The starting design is a 94-residue minibinder that lays its third and fourth helices and some loop residues against a DUF2769 domain-containing protein from Methanobacteriaceae.

Target sequence: MVKFEEIVEKIDRLSGKERAKELEKVAKDCVCPHCPSYNECADKKVEYAFCINGKSESCIDTELGCLCPTCPLAQEYQIGVMYNFYCIRGSEKEQKSDN

Starting binder: GKRFRIPVKDKSLIERLKRNLGRESDNFVIEFPLMKDYAKLEVDGGMLTLVISEKVEKDKDLFNRLKRLAELMKKAAGNSEYLLNIILSLANQQ

Computed backbone of the complex, before any changes:
Amino acid sequence: MVKFEEIVEKIDRLSGKERAKELEKVAKDCVCPHCPSYNECADKKVEYAFCINGKSESCIDTELGCLCPTCPLAQEYQIGVMYNFYCIRGSEKEQKSDN
Amino acid sequence: GKRFRIPVKDKSLIERLKRNLGRESDNFVIEFPLMKDYAKLEVDGGMLTLVISEKVEKDKDLFNRLKRLAELMKKAAGNSEYLLNIILSLANQQ
């Protein structure tokens, strides 16, 4: 089983199309596009997997609900328990380091 | 307002909602505090319905976001534990 930190490090070393392809594989069960806090701006910019990618650059600014506690991606890597609202507050790594 | 029926494939779902939310009736409303004026979940006679407020219908982006939530809940209906946890998580967020 690959640890969440190792997945993040692998993705962080990639860029462009290669990063997008790897993220698509890792985050296939990401539920962010179905989250009530998600919006059309984020959809058009193809933002998702905020637990890995960090907060939305400019699209998501209102907490209307968070599905991270129940997200299959978050549960697979045992995240989404201590931290949530990654789309607004930052990635798991960022929020973990701020404590 | 627009109404999206969420299948109840495991009859224990309603009883578990009642127990977790402290309800004695089979007819009640589950409010989502962060979406209090936009959406709610109605439980009526063993049926589960996501109700989207009429004011949301004129905001196409917000309506589509709540429609996507309904689609997820419908997809989750085959796994009552998952659906239960989605509902309880949203109901308990402030």

Nothing here is measured in a lab: the structures are predicted, and each effect is judged from the computed interface.

The binder's third helix, carrying Asp61, Arg65, Arg68 and Leu72, follows the target stretch from His34 to Asp43. Its fourth helix and tail bring Tyr82, Ile86, Leu90 and Gln93 to the target loop from Gly65 to Thr70. Binder loop residues Leu34, Met35 and Tyr38 gather around target Leu64.

The first variant changes binder tyrosine 38 to methionine, arginine 65 to methionine and leucine 69 to lysine, and the modelled interface deteriorates sharply. Originally, Tyr38 rests on target Leu64, Arg65 hydrogen-bonds to the backbone of target Pro36 and Tyr38, and Leu69 grazes the target. The variant cannot be placed reliably, so no single replacement can be blamed.

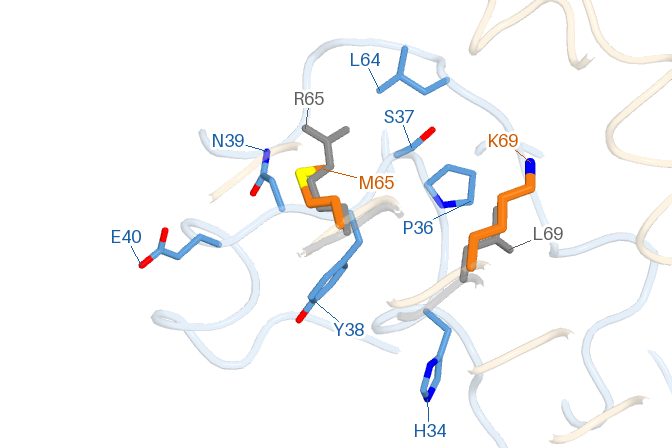
Arginine 65 to methionine and leucine 69 to lysine, overlaid on the earlier pose near target His34, Pro36 and Tyr38, with old side chains gray, new ones orange and target residues blue. Here and below, any dashes link polar atoms that lie close in one sampled model; the discussion ignores those that don't recur across predictions.

Changing tyrosine 38 to glutamine, arginine 65 to lysine and tyrosine 82 to phenylalanine is computed to be strongly unfavorable. The charge at 65 survives, as does the ring that meets target Thr70, yet no dependable pose emerges.

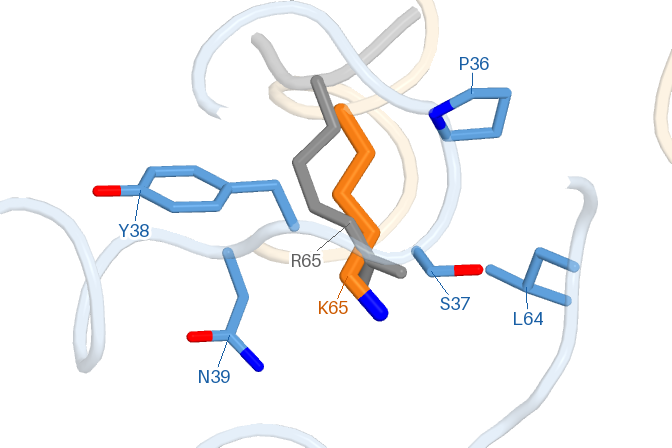
Arginine 65 to lysine, near target Pro36, Tyr38 and Asn39.

With arginine 65 to asparagine, the modelled interface improves, and this becomes the running best. Asn65 keeps the backbone hydrogen bonds to target Pro36 and Tyr38 and also reaches the backbone of Cys35. Binder Arg68 now settles against target His34, and binder Leu69 against target Pro36. A short amide can both donate and accept hydrogen bonds, and probably lets the helix fit this loop more snugly.

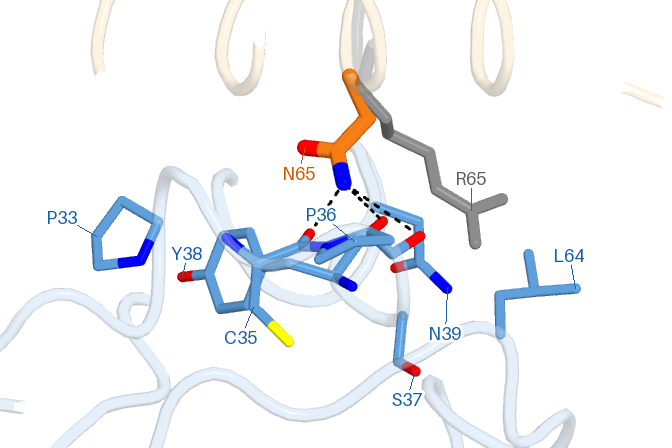
Arginine 65 to asparagine, beside target Cys35, Pro36 and Tyr38.

Combining asparagine 65 to isoleucine, tyrosine 82 to leucine and leucine 90 to tyrosine is computed to be very unfavorable. Isoleucine's side chain cannot make asparagine's hydrogen bonds, which may contribute, but there is no trustworthy pose to inspect.

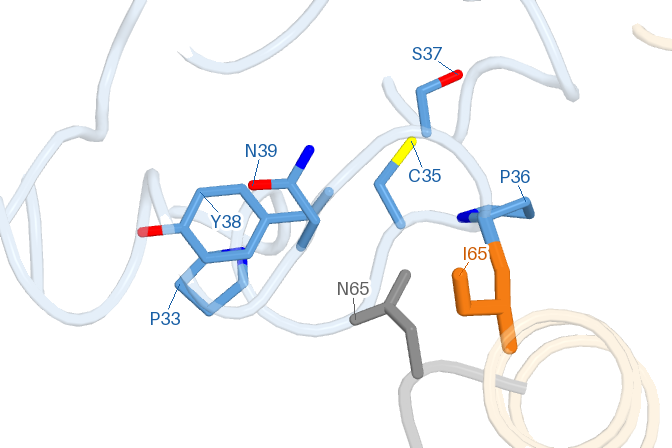
Asparagine 65 to isoleucine, with target Cys35, Pro36 and Tyr38.

On changing glutamine 93 to tyrosine, the modelled interface deteriorates. Gln93 lies against target Gly65 and Cys66 and hydrogen-bonds to the Cys66 backbone, whereas the ring finds no lasting partner. The binder's tail seems to lose an anchor.

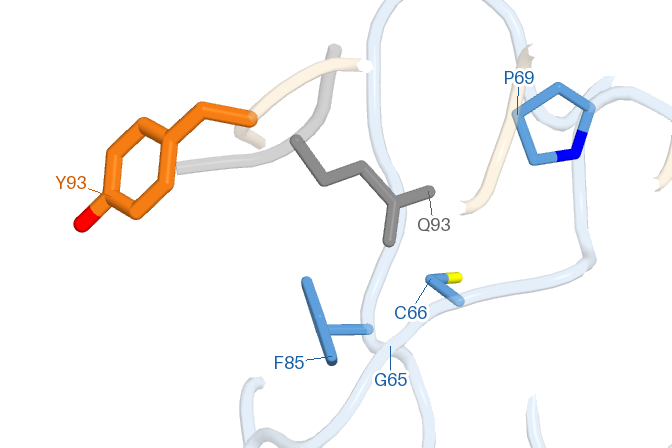
Glutamine 93 to tyrosine, near target Gly65 and Cys66.

Asparagine 85 to arginine is computed to be unfavorable. Asn85 only brushes target Thr70, while arginine presses against it and hydrogen-bonds to target Gln75 and the Pro69 backbone. Binder Leu69 does lose target Pro36, but the contacts do not clearly explain the result.

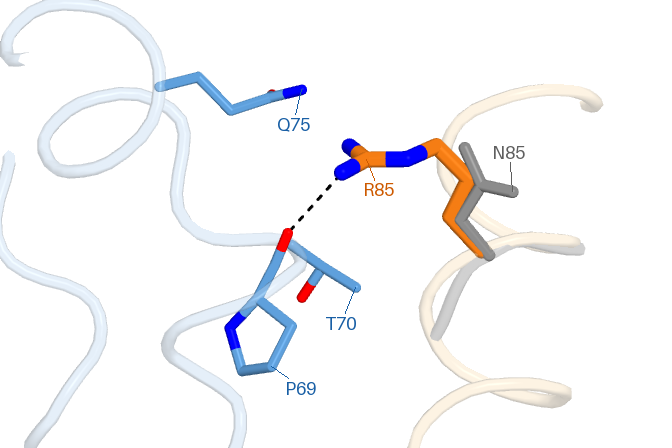
Asparagine 85 to arginine, with target Pro69, Thr70 and Gln75.

Leucine 72 to phenylalanine is computed to be favorable and joins Asn65 in the running best. Leucine meets only target His34, while phenylalanine spans Val31, His34 and Leu67. The larger ring plausibly covers this mostly nonpolar patch better, outweighing some packing lost elsewhere.

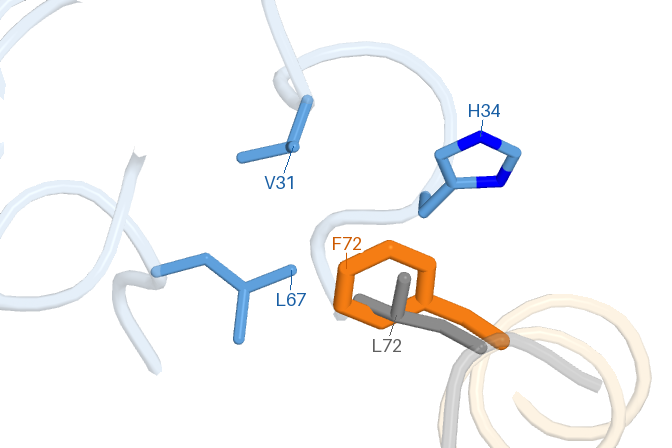
Leucine 72 to phenylalanine, with target Val31, His34 and Leu67.

With methionine 35 to isoleucine, the modelled interface deteriorates. The residue trades target Pro36 for Leu64, and binder Tyr38 loses its own hold on that leucine. A shorter, branched side chain may lack the reach needed here.

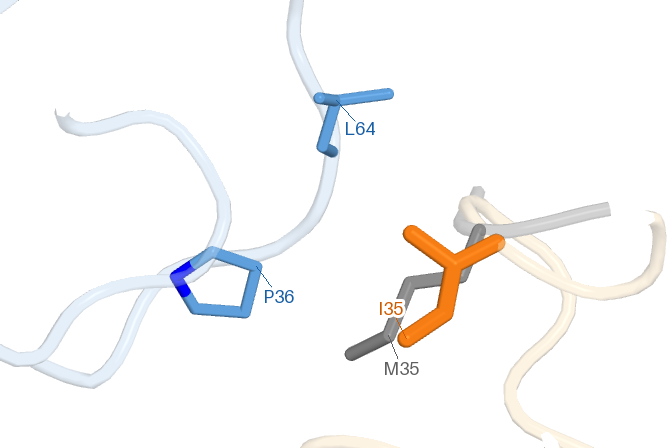
Methionine 35 to isoleucine, near target Pro36 and Leu64.

Together, tyrosine 82 to histidine, isoleucine 86 to phenylalanine and glutamine 93 to methionine are computed to be strongly unfavorable. The original residues cover target Thr70 and Cys66. Methionine cannot reproduce glutamine's hydrogen bond, but without a reliable pose the cause stays open.

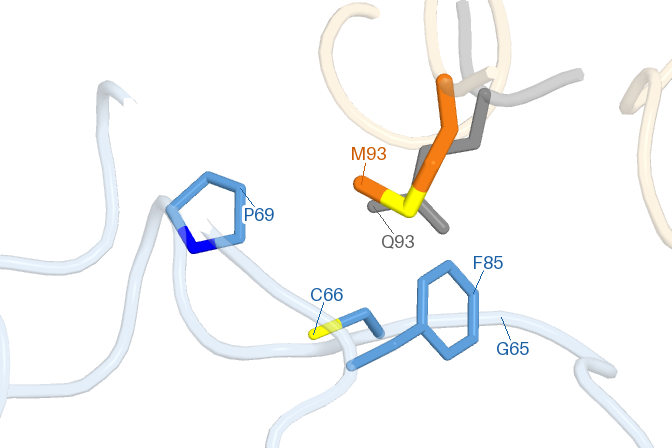
Glutamine 93 to methionine, near target Gly65 and Cys66.

After asparagine 27 to glycine, leucine 69 to phenylalanine and glycine 78 to glutamate, the modelled interface improves, and all three enter the running best. Positions 27 and 78 have no persistent target contact before or after, and Phe69 sits on target Pro36 just as leucine does. Binder Leu66 now joins it there, and Arg68 bonds to the target Pro33 backbone, while binder Asp61 and Leu90 shed some packing. Aromatic rings often pair well with proline, but the share of each replacement is unknown.

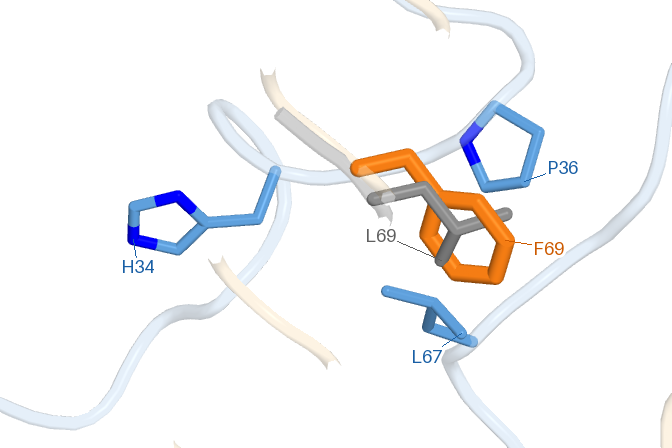
Leucine 69 to phenylalanine, with target His34, Pro36 and Leu67.

A variant with leucine 21 to lysine, asparagine 65 to arginine and asparagine 85 to arginine is computed to be unfavorable. Position 21 stays off the interface and Arg85 only skims it. Arg65 touches target Tyr38 and Asn39 without asparagine's backbone bonds, a likely cost. Binder Leu66 also leaves target Pro36, and the salt bridge from Arg68 to target Asp43 breaks.

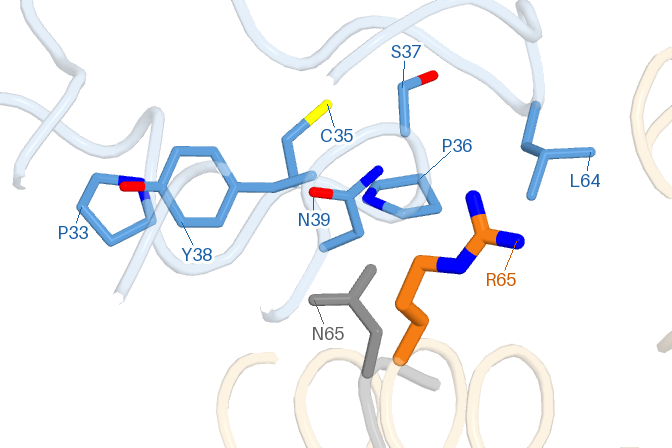
Asparagine 65 to arginine, near target Pro36, Tyr38 and Asn39.

With leucine 90 to histidine, the modelled interface deteriorates greatly. Histidine keeps the contact with target Gly65 and adds Leu67, while binder Leu66 loses target Pro36. Contacts alone hardly explain so large a drop, though a polar ring may be a poor match beside the target's leucine.

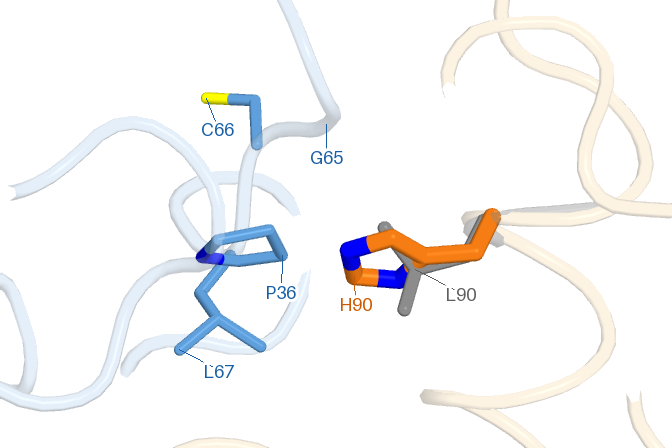
Leucine 90 to histidine, beside target Gly65 and Leu67.

Leucine 34 to tyrosine is computed to be unfavorable. Tyrosine retains target Glu63, Leu64 and Phe85 and adds Gly65, but binder Asp61 and Arg68 lose their bonds to the backbone of target Glu40 and Pro33. Extra bulk in this loop may nudge the third helix out of position.

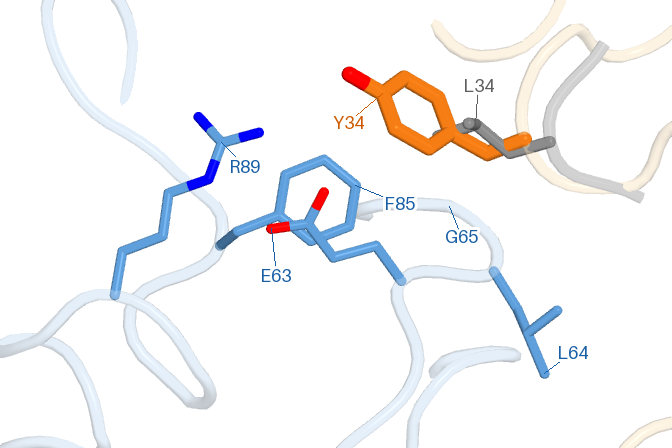
Leucine 34 to tyrosine, with target Glu63, Leu64 and Phe85.

Given asparagine 65 to arginine, asparagine 85 to leucine and glutamine 93 to serine, the modelled interface deteriorates markedly. Leu85 gains packing against target Thr70, but binder positions 61, 65 and 93 lose their hydrogen bonds to the target backbone, and Arg68 loses its salt bridge. Added nonpolar contact apparently does not compensate.

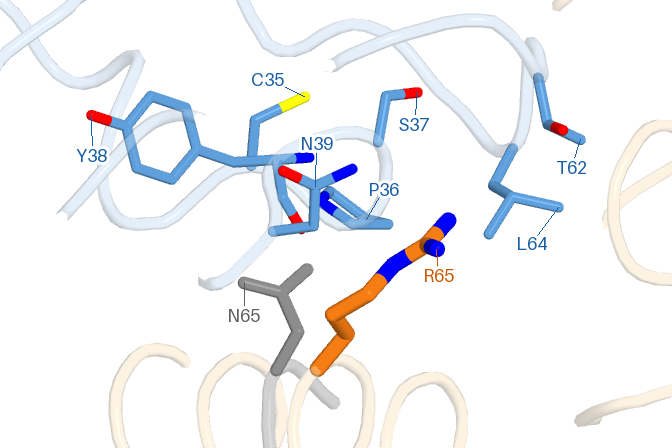
Asparagine 65 to arginine, beside target Cys35, Tyr38 and Asn39.

Changing tyrosine 38 to lysine, asparagine 65 to arginine and glutamine 93 to asparagine is computed to be very unfavorable. Lys38 still meets target Leu64, and Asn93 keeps the bond to target Cys66. Arg65 bonds to the backbone of target Ser37 and Tyr38, giving up Cys35 and Pro36. Binder Asp61, Leu66 and Arg68 also lose interactions, suggesting a disturbed third helix, though the replacements cannot be separated.

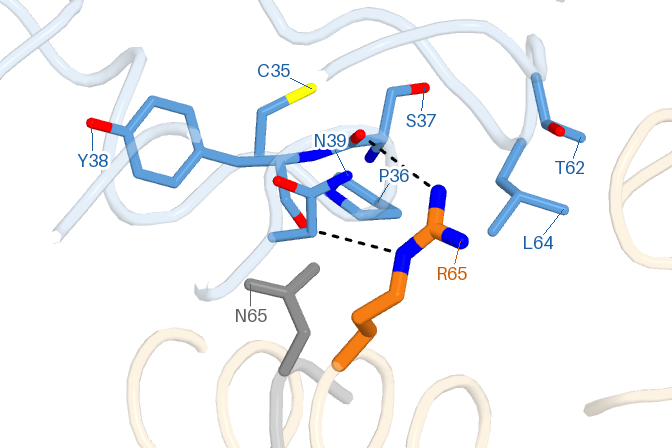
Asparagine 65 to arginine, with target Ser37, Tyr38 and Asn39.

With glutamine 93 to serine alone, the modelled interface deteriorates. The hydrogen bond and packing at target Cys66 disappear while the other contacts hold. Serine is polar but is probably too short to reach.

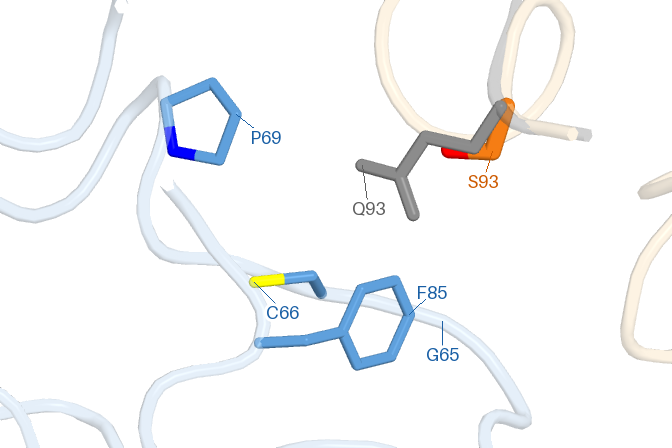
Glutamine 93 to serine, near target Gly65 and Cys66.

Asparagine 65 to arginine by itself is computed to be unfavorable. Arginine lies on target Tyr38 and Asn39 without the backbone bonds, while binder Leu66 loses target Pro36 and binder Arg68 loses its bond to target Pro33. This replacement therefore probably accounts for part of the decline in the combinations containing it.

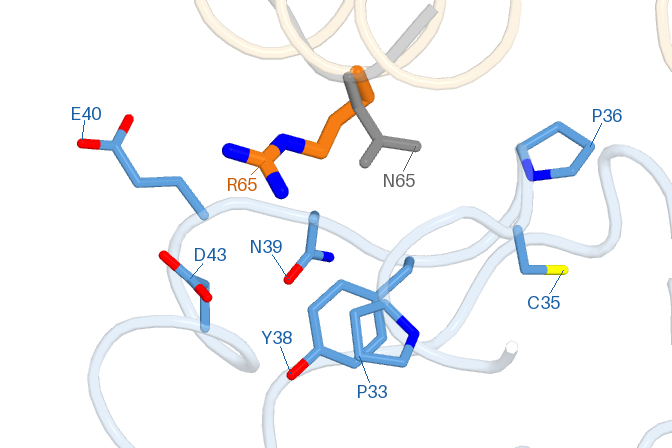
Asparagine 65 to arginine, with target Pro33, Pro36, Tyr38 and Asn39.

On changing leucine 66 to lysine, the modelled interface deteriorates severely. Leucine rests on target Pro36, whereas lysine holds no stable contact. The binder shifts, and its Asp61 and Asn65 lose their bonds to the backbone of target Glu40 and Pro36. A charge appears poorly tolerated at this nonpolar spot.

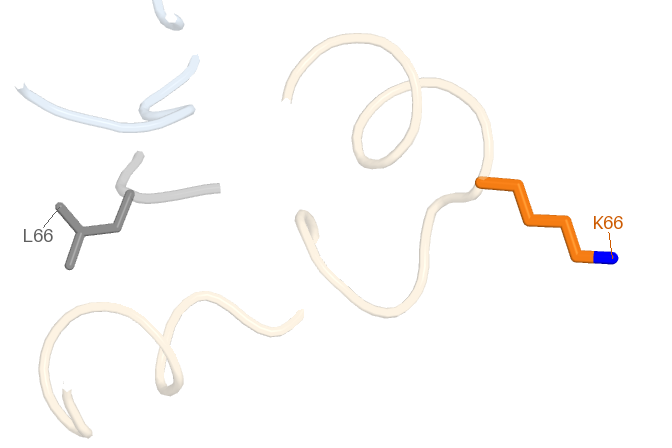
Leucine 66 to lysine, with the old binder overlaid on the new pose and no target residue near enough to draw.

The overall best design carries asparagine 27 to glycine, arginine 65 to asparagine, leucine 69 to phenylalanine, leucine 72 to phenylalanine and glycine 78 to glutamate. Its interface is confidently predicted and is computed to be far more favorable than the starting one.

Final binder: GKRFRIPVKDKSLIERLKRNLGRESDGFVIEFPLMKDYAKLEVDGGMLTLVISEKVEKDKDLFNNLKRFAEFMKKAAENSEYLLNIILSLANQQ

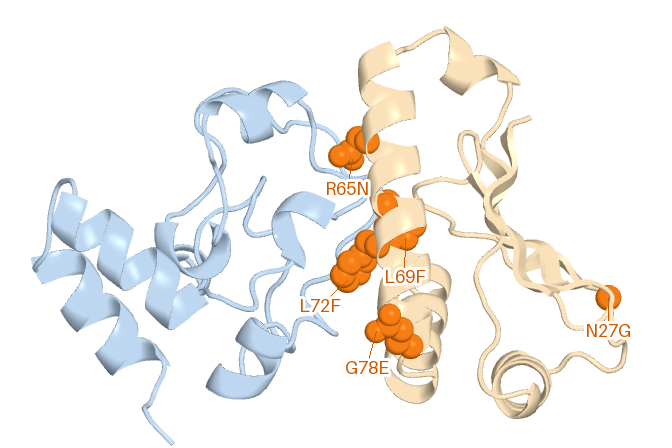
The whole final complex, with the target pale blue, the binder pale orange and side chains that differ from the start as orange spheres.

For this target, the predictions favor a third helix fitted closely around target Pro36. That means a short amide at binder position 65 to bond with the target backbone, nonpolar side chains at 66 and 69 against the proline, and an aromatic ring at 72 over target Val31, His34 and Leu67. Binder Asp61 and Arg68 flank the amide, bonding to the target Glu40 backbone and pairing with target Asp43, respectively.

Around this core, the predictions favor keeping binder Leu34, Met35 and Tyr38 on target Leu64, binder Tyr82 on target Thr70 and Pro72, binder Leu90 on target Gly65, and binder Gln93 on the target Cys66 backbone. The case for the two tyrosines is weaker, since they change only in combinations. The predictions disfavor arginine at binder positions 65 and 85, lysine at 66, histidine at 90, tyrosine at 34, isoleucine at 35, and serine or tyrosine at 93. More broadly, they favor preserving the hydrogen bonds to the target backbone and the packing on its Pro36 over adding contacts at the rim.